# Side-chain swaps in an antibody Fv against 4a-hydroxytetrahydrobiopterin dehydratase

The target is 4a-hydroxytetrahydrobiopterin dehydratase from Acidobacteriota: MSKDLVSPEAMEAFLARHPEWVAQGDSHGLTLRRRFAFSSYPRGLGFVVAAAEHAEAVNHHPDLTLGYRWVVAVLMTHVSLGITQRDLDLAEALDRLYLEHL

The starting Fv, numbered sequentially along each chain: VH: EVQLLESGGGLVQPGGSLRLSCAASGFTFSSYEMSWVRQAPGKGLEWVSSISSDGSSTYYADSVKGRFTISRDNSKNTLYLQMNSLRAEDTAVYYCARFQLTPSDSDPKSGVWGQGTTVTVSS VL: QAVLTQPASLSASPGASASLTCTLRSGIFVAYRNIYWYQQKPGSPPQYLLRYFSDSDKQQGSGVPSRFSGSKDASANAGILLISGLQSEDEADYYCMIYLLLPWVFGGGTKLTVL

Every structure and binding outcome here is computed rather than measured.

## VL CDR1, VL CDR3 and VH CDR2

With VL arginine 33 to asparagine, predicted binding comes out far weaker than for the starting design. In CDR1, VL Arg33 forms a salt bridge with target Glu53, which a short, neutral asparagine cannot reproduce. The variant has no reliably modelled complex, so the lost bridge is only a likely cause. The starting design remains the parent, the best design so far, on which the next swap is made.

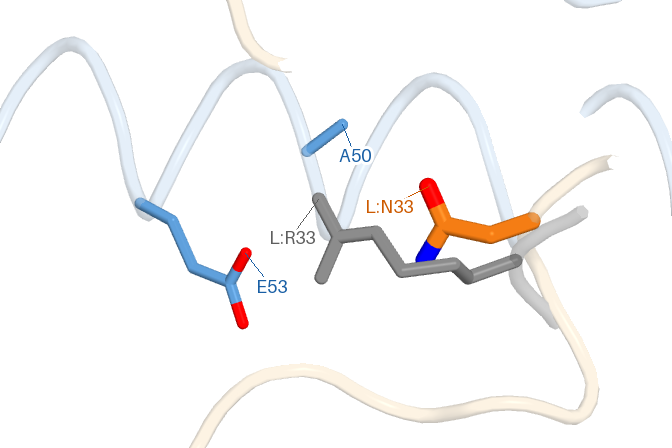
VL arginine 33 to asparagine, with the old side chain in gray, the new one in orange, and target Ala50 and Glu53 in blue. Dashes in these pictures mark polar contacts in a single prediction; the text counts only contacts that most of the models share.

In the variant combining VH serine 52 to arginine with VL leucine 101 to valine, the predicted interaction is greatly strengthened. VH Ser52, in CDR2, has no stable contact, whereas the arginine rests against target His18, hydrogen-bonds to it and forms a salt bridge with target Glu92. VH Ser57 also gains a hydrogen bond to that glutamate. In CDR3, VL Val101 keeps the leucine's packing against target His54, Ala93 and Leu97 but no longer reaches Arg96. Neither swap can be credited alone, and both enter the new parent.

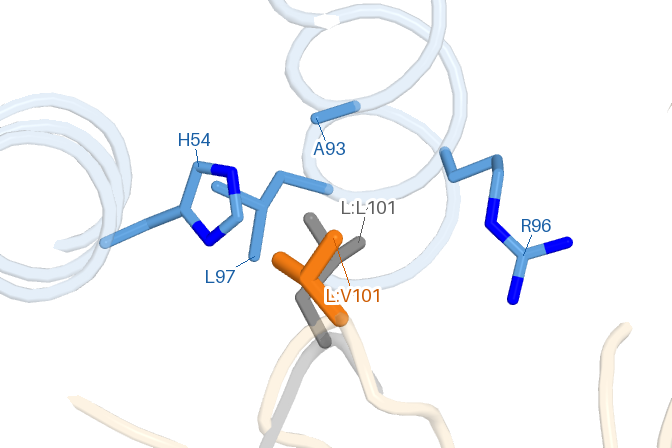
VL leucine 101 to valine, with target His54, Ala93, Arg96 and Leu97.

The outcome of VL arginine 33 to histidine is a predicted loss of binding. Histidine touches target Glu53 and hydrogen-bonds to it, but the salt bridge is gone. Together with the asparagine result, this suggests that the position needs a long, positively charged side chain. The parent keeps its arginine.

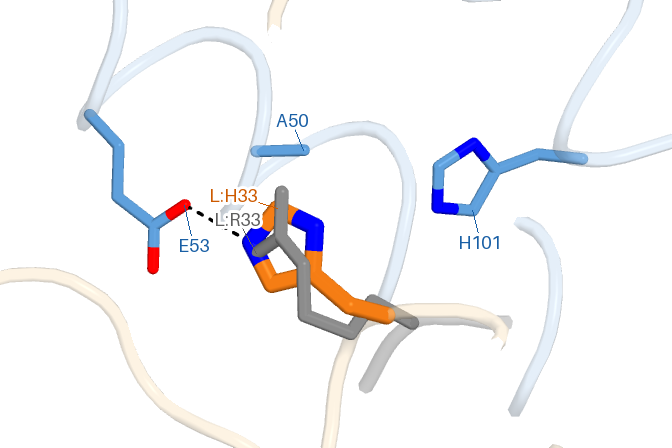
VL arginine 33 to histidine, with target Ala50, Glu53 and His101.

## The VL surface around target Pro42 and Arg43

Under VL arginine 51 to serine, modelled binding is worse. This framework arginine lies close to target Arg43, so removing it might seem to relieve a repulsion. The serine makes no lasting contact, and the contacts do not explain the loss. The swap is dropped.

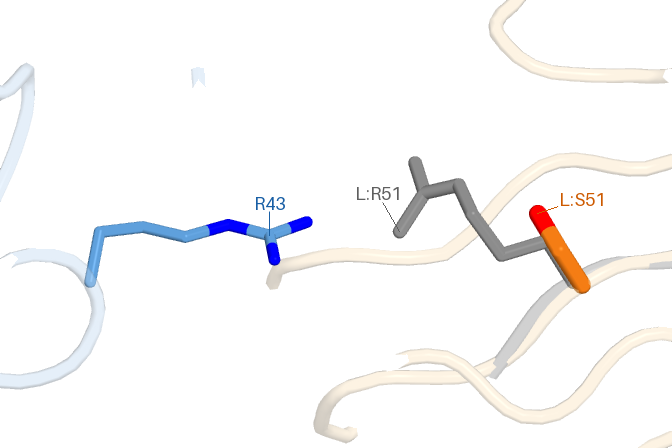
VL arginine 51 to serine, with target Arg43.

The next step changes VL tyrosine 32 to phenylalanine, and predicted affinity falls. The CDR1 tyrosine lies against target Leu45 and Gly46. Without its hydroxyl, the ring contacts target Pro42 and Leu45 instead. VL Ile28 and Phe29 gain packing, while VL Tyr99 loses its packing against target Arg96. The hydroxyl may help seat the loop, and the tyrosine stays.

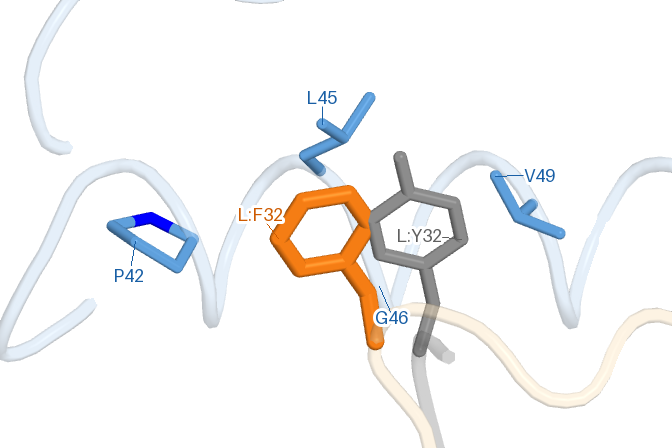
VL tyrosine 32 to phenylalanine, with target Pro42, Leu45, Gly46 and Val49.

With VL phenylalanine 53 to methionine, computed binding comes out weaker than for the parent. The CDR2 ring covers target Pro42 and Arg43, whereas methionine only grazes target His101. VL Asn34 also loses its hydrogen bond to target Arg43. A flat, rigid ring probably fits this helical surface better than a flexible chain, and the parent retains it.

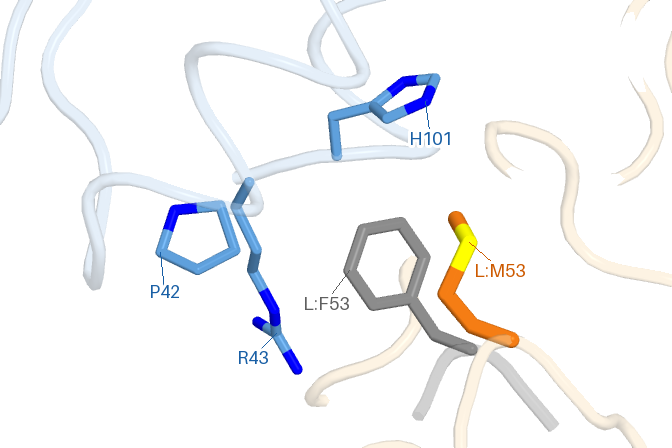
VL phenylalanine 53 to methionine, with target Pro42, Arg43 and His101.

## Loops facing target Glu100 and Glu53

In the variant pairing VH aspartate 54 to asparagine with VL tyrosine 36 to serine, the predicted interaction is greatly weakened. VH Asp54, in CDR2, only brushes target Arg17, while VL Tyr36, in CDR1, both packs against target Glu100 and hydrogen-bonds to it. The tyrosine is the likelier loss, since serine's hydroxyl has much less reach. However, the swaps come together and yield no dependable structure. Neither is kept.

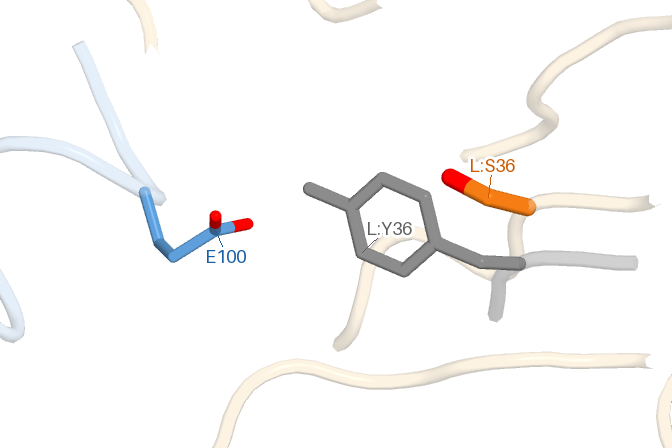
VL tyrosine 36 to serine, with target Glu100.

The outcome of VH glutamine 100 to tryptophan is essentially no change in predicted binding. The CDR3 glutamine hydrogen-bonds to the backbone of target Arg96 and touches Leu99. Tryptophan lies against both and hydrogen-bonds to target Glu100. This looks like an even trade, and the parent stands.

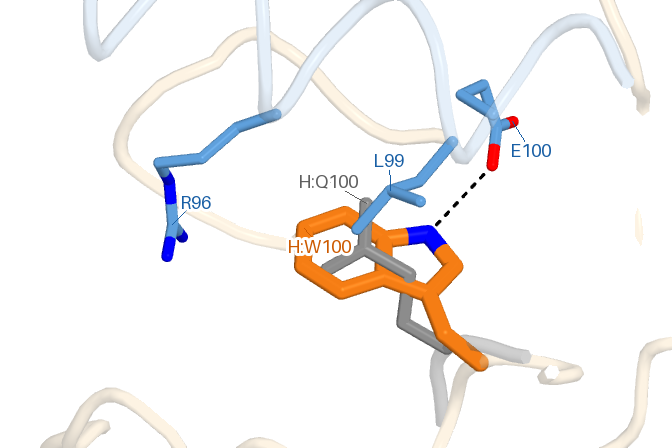
VH glutamine 100 to tryptophan, with target Arg96, Leu99 and Glu100.

Under VL phenylalanine 29 to tryptophan, binding is predicted to be worse. This CDR1 position keeps its backbone hydrogen bond to target Glu53, and the larger ring adds packing against target Val49 and Glu53. Elsewhere, VH Arg52 loses its hydrogen bond to target His18. These changes do not clearly explain the result, but they show that added packing is no guarantee of a gain. The phenylalanine stays.

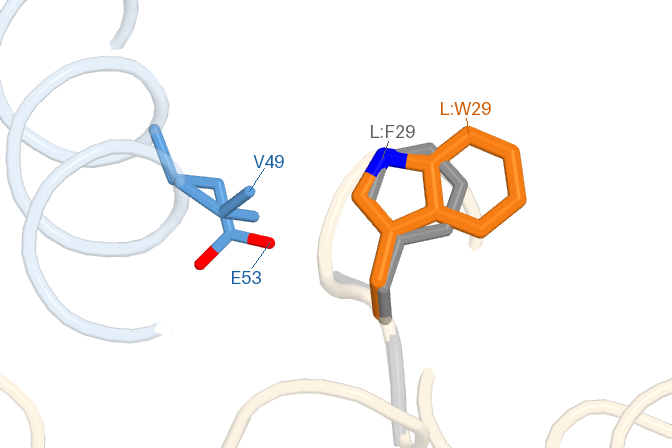
VL phenylalanine 29 to tryptophan, with target Val49 and Glu53.

## VL CDR3 and the other VL loops

This step takes VL tyrosine 99 to aspartate, and predicted affinity falls sharply. The CDR3 tyrosine hydrogen-bonds to target Arg96 and lies across Arg96, Leu97 and Glu100. The variant cannot be placed on the target with confidence, plausibly because aspartate removes the ring and brings a negative charge near target Glu100. The swap is discarded.

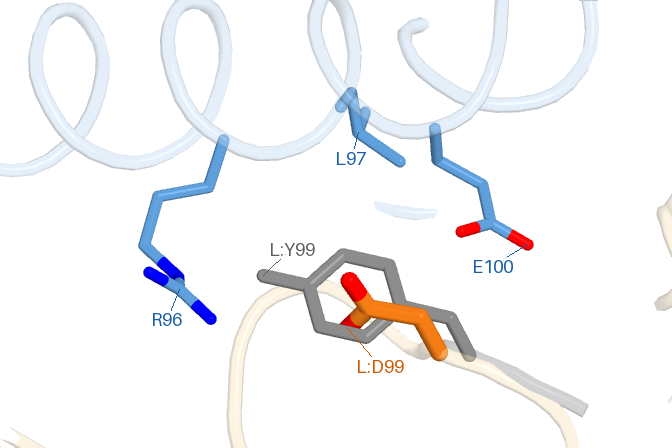
VL tyrosine 99 to aspartate, with target Arg96, Leu97 and Glu100.

In the VL proline 103 to serine variant, the modelled interaction is strengthened. The proline only skims target Arg96, and the serine has no consistent contact, but their CDR3 neighbours shift. VL Val101 moves from target Ala93 to Glu53 and Ala57, and VL Leu102 picks up target Ala93. Removing the proline may let the loop settle better, even though hydrogen bonds from VH Arg52 to target His18 and from VL Phe29 to target Glu53 are lost. This variant becomes the parent.

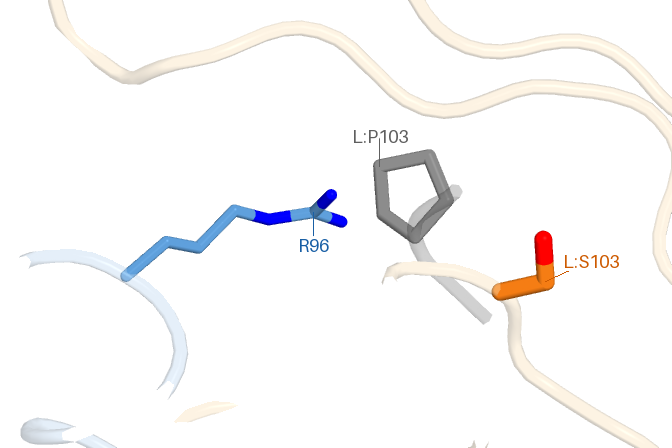
VL proline 103 to serine, with target Arg96.

The outcome of VL aspartate 57 to tryptophan is a large predicted loss. The CDR2 aspartate forms a salt bridge with target Arg43. No trustworthy complex emerges for the variant, so the missing charge and the added bulk both remain possible causes. The aspartate is retained.

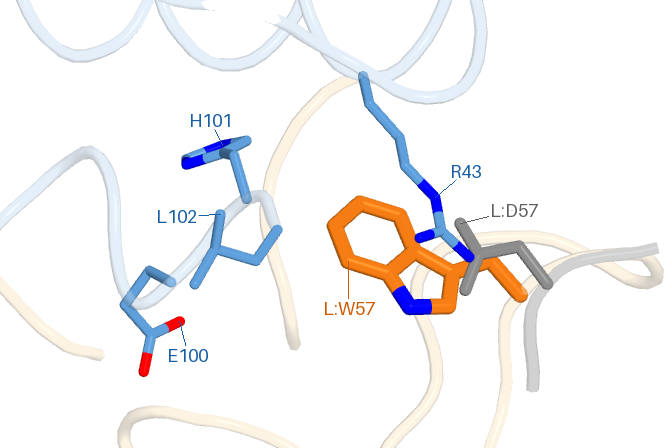
VL aspartate 57 to tryptophan, with target Arg43, Glu100, His101 and Leu102.

Under VL tyrosine 36 to leucine together with VL leucine 102 to valine, computed binding is far worse. Leucine cannot supply the tyrosine's hydrogen bond to target Glu100. Valine shortens a side chain that nestles among target His54, Ala93, Arg96 and Leu97. The variant has no reliable structure, and neither swap is kept. Both steps that remove VL Tyr36 fare badly, though neither isolates it.

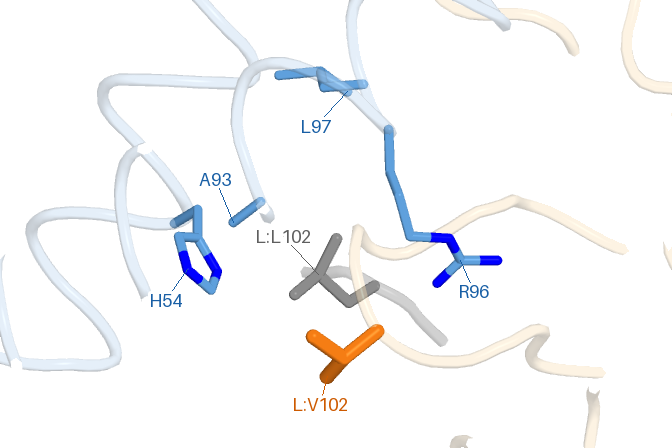
VL leucine 102 to valine, with target His54, Ala93, Arg96 and Leu97.

With VL leucine 102 to proline, predicted binding comes out about equal to the parent's. Proline gives up the leucine's packing and its backbone hydrogen bond to target Arg96, which it now hardly reaches. Other residues seem to compensate: VL Val101 returns to target Ala93, and VH Arg52 and Gln100 regain hydrogen bonds. This tolerance points further toward VL Tyr36 as the cause of the previous loss. The parent is unchanged.

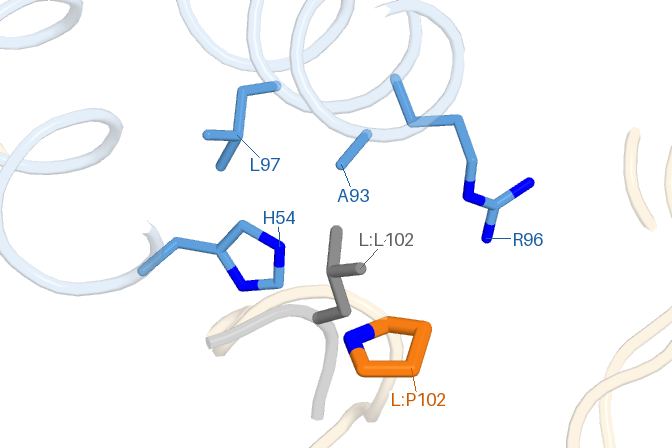
VL leucine 102 to proline, with target His54, Ala93, Arg96 and Leu97.

## The CDR3 loops and VL CDR2

When the swap is VH aspartate 105 to proline, predicted affinity rises. Neither residue holds a contact with the target, but VH Leu101, in the same CDR3 loop, gains packing against target Arg96, Leu99 and Glu100. Proline restricts the backbone and may favor a loop shape that presents the leucine to this helix. The swap is carried into a new parent.

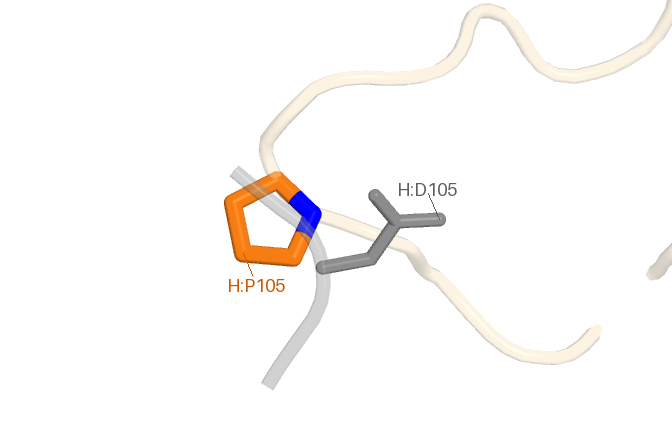
VH aspartate 105 to proline, with no target residue near enough to be drawn.

With VL phenylalanine 53 to arginine, modelled binding comes out far weaker than for the parent. The arginine still touches target Arg43, but sets a positive charge beside it and loses the contact with target Pro42. As with methionine, VL Asn34 loses its hydrogen bond to target Arg43. Repulsion probably adds to the cost of removing the ring, and the swap is dropped.

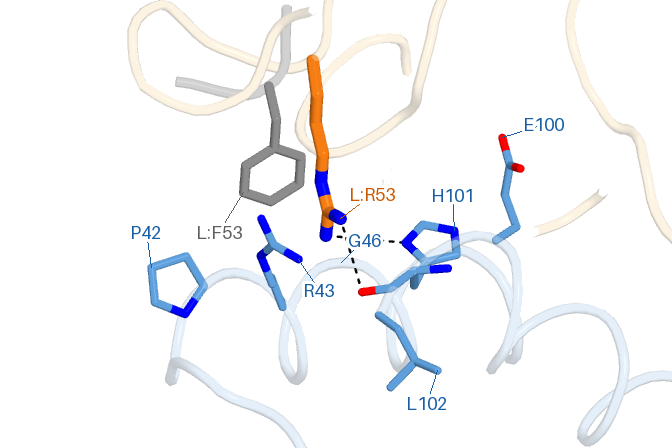
VL phenylalanine 53 to arginine, with target residues including Pro42, Arg43 and Gly46.

In the VH leucine 101 to arginine variant, the predicted interaction is preserved. The leucine's packing against target Arg96, Leu99 and Glu100 gives way to hydrogen bonds with the backbone of target Glu100 and Leu102. These may offset both the lost packing and the new charge near target Arg43. The parent keeps its leucine.

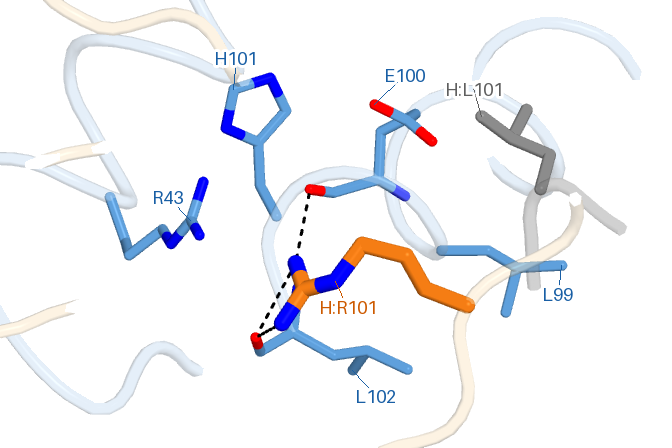
VH leucine 101 to arginine, with the old binder overlaid on the new pose beside target Arg43, Leu99, Glu100, His101 and Leu102.

The outcome of VL valine 101 to histidine is no appreciable change in predicted binding. Valine rests against target Glu53, His54 and Ala57. Histidine keeps the contact with target Ala57 and hydrogen-bonds to His54, apparently exchanging packing for a polar contact of similar worth. The valine stays.

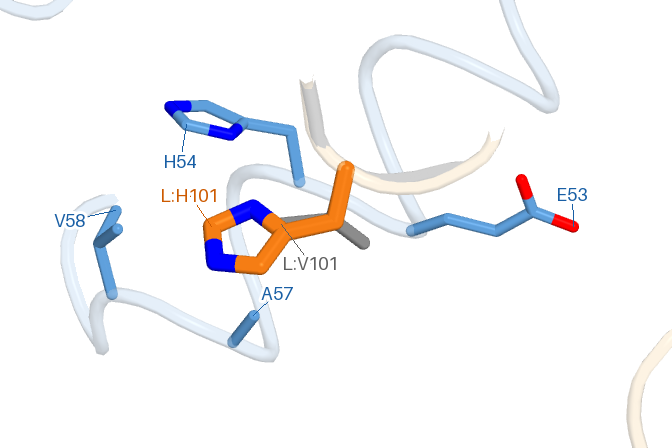
VL valine 101 to histidine, with target Glu53, His54, Ala57 and Val58.

## The whole interface

The best design overall carries VH serine 52 to arginine, VH aspartate 105 to proline, VL leucine 101 to valine and VL proline 103 to serine. It is predicted to bind far better than the start, with a confidently modelled interface.

Its sequence is: VH: EVQLLESGGGLVQPGGSLRLSCAASGFTFSSYEMSWVRQAPGKGLEWVSSIRSDGSSTYYADSVKGRFTISRDNSKNTLYLQMNSLRAEDTAVYYCARFQLTPSPSDPKSGVWGQGTTVTVSS VL: QAVLTQPASLSASPGASASLTCTLRSGIFVAYRNIYWYQQKPGSPPQYLLRYFSDSDKQQGSGVPSRFSGSKDASANAGILLISGLQSEDEADYYCMIYLVLSWVFGGGTKLTVL

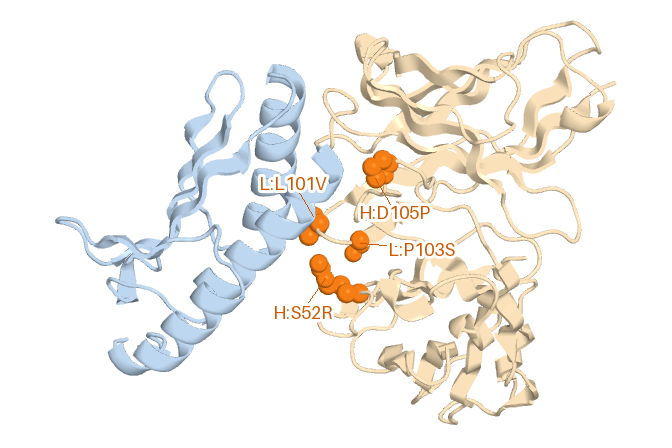
The final complex, with the target in pale blue, the binder in pale orange and side chains that differ from the start as orange spheres.

The predictions favor a binder that meets this largely helical site mainly through VL. They favor opposite charges, with VL Arg33 facing target Glu53 and VL Asp57 facing target Arg43. They also favor aromatic rings: VL Tyr32 and Phe53 around target Pro42, VL Tyr99 across target Arg96, Leu97 and Glu100, and probably VL Tyr36, which joins VL Asn34 in hydrogen-bonding to target Glu100.

In the CDR3 loops, they favor VL Ser103 and VH Pro105, apparently for how these position their neighbours. VH positions 100 and 101 and VL positions 101 and 102 touch the target, yet each tolerates a quite different side chain. VH Arg52 is supported only as part of a pair of swaps. In the final model it lacks its earlier partners and sits near target Arg96, which forms a salt bridge with VH Glu33.

The predictions argue against breaking the VL salt bridges, removing the contacting VL rings, or placing a positive charge at VL position 53 or a negative one at VL position 99. They also disfavor subtler changes: enlarging VL Phe29, removing the hydroxyl of VL Tyr32, and trimming VL Arg51 to serine.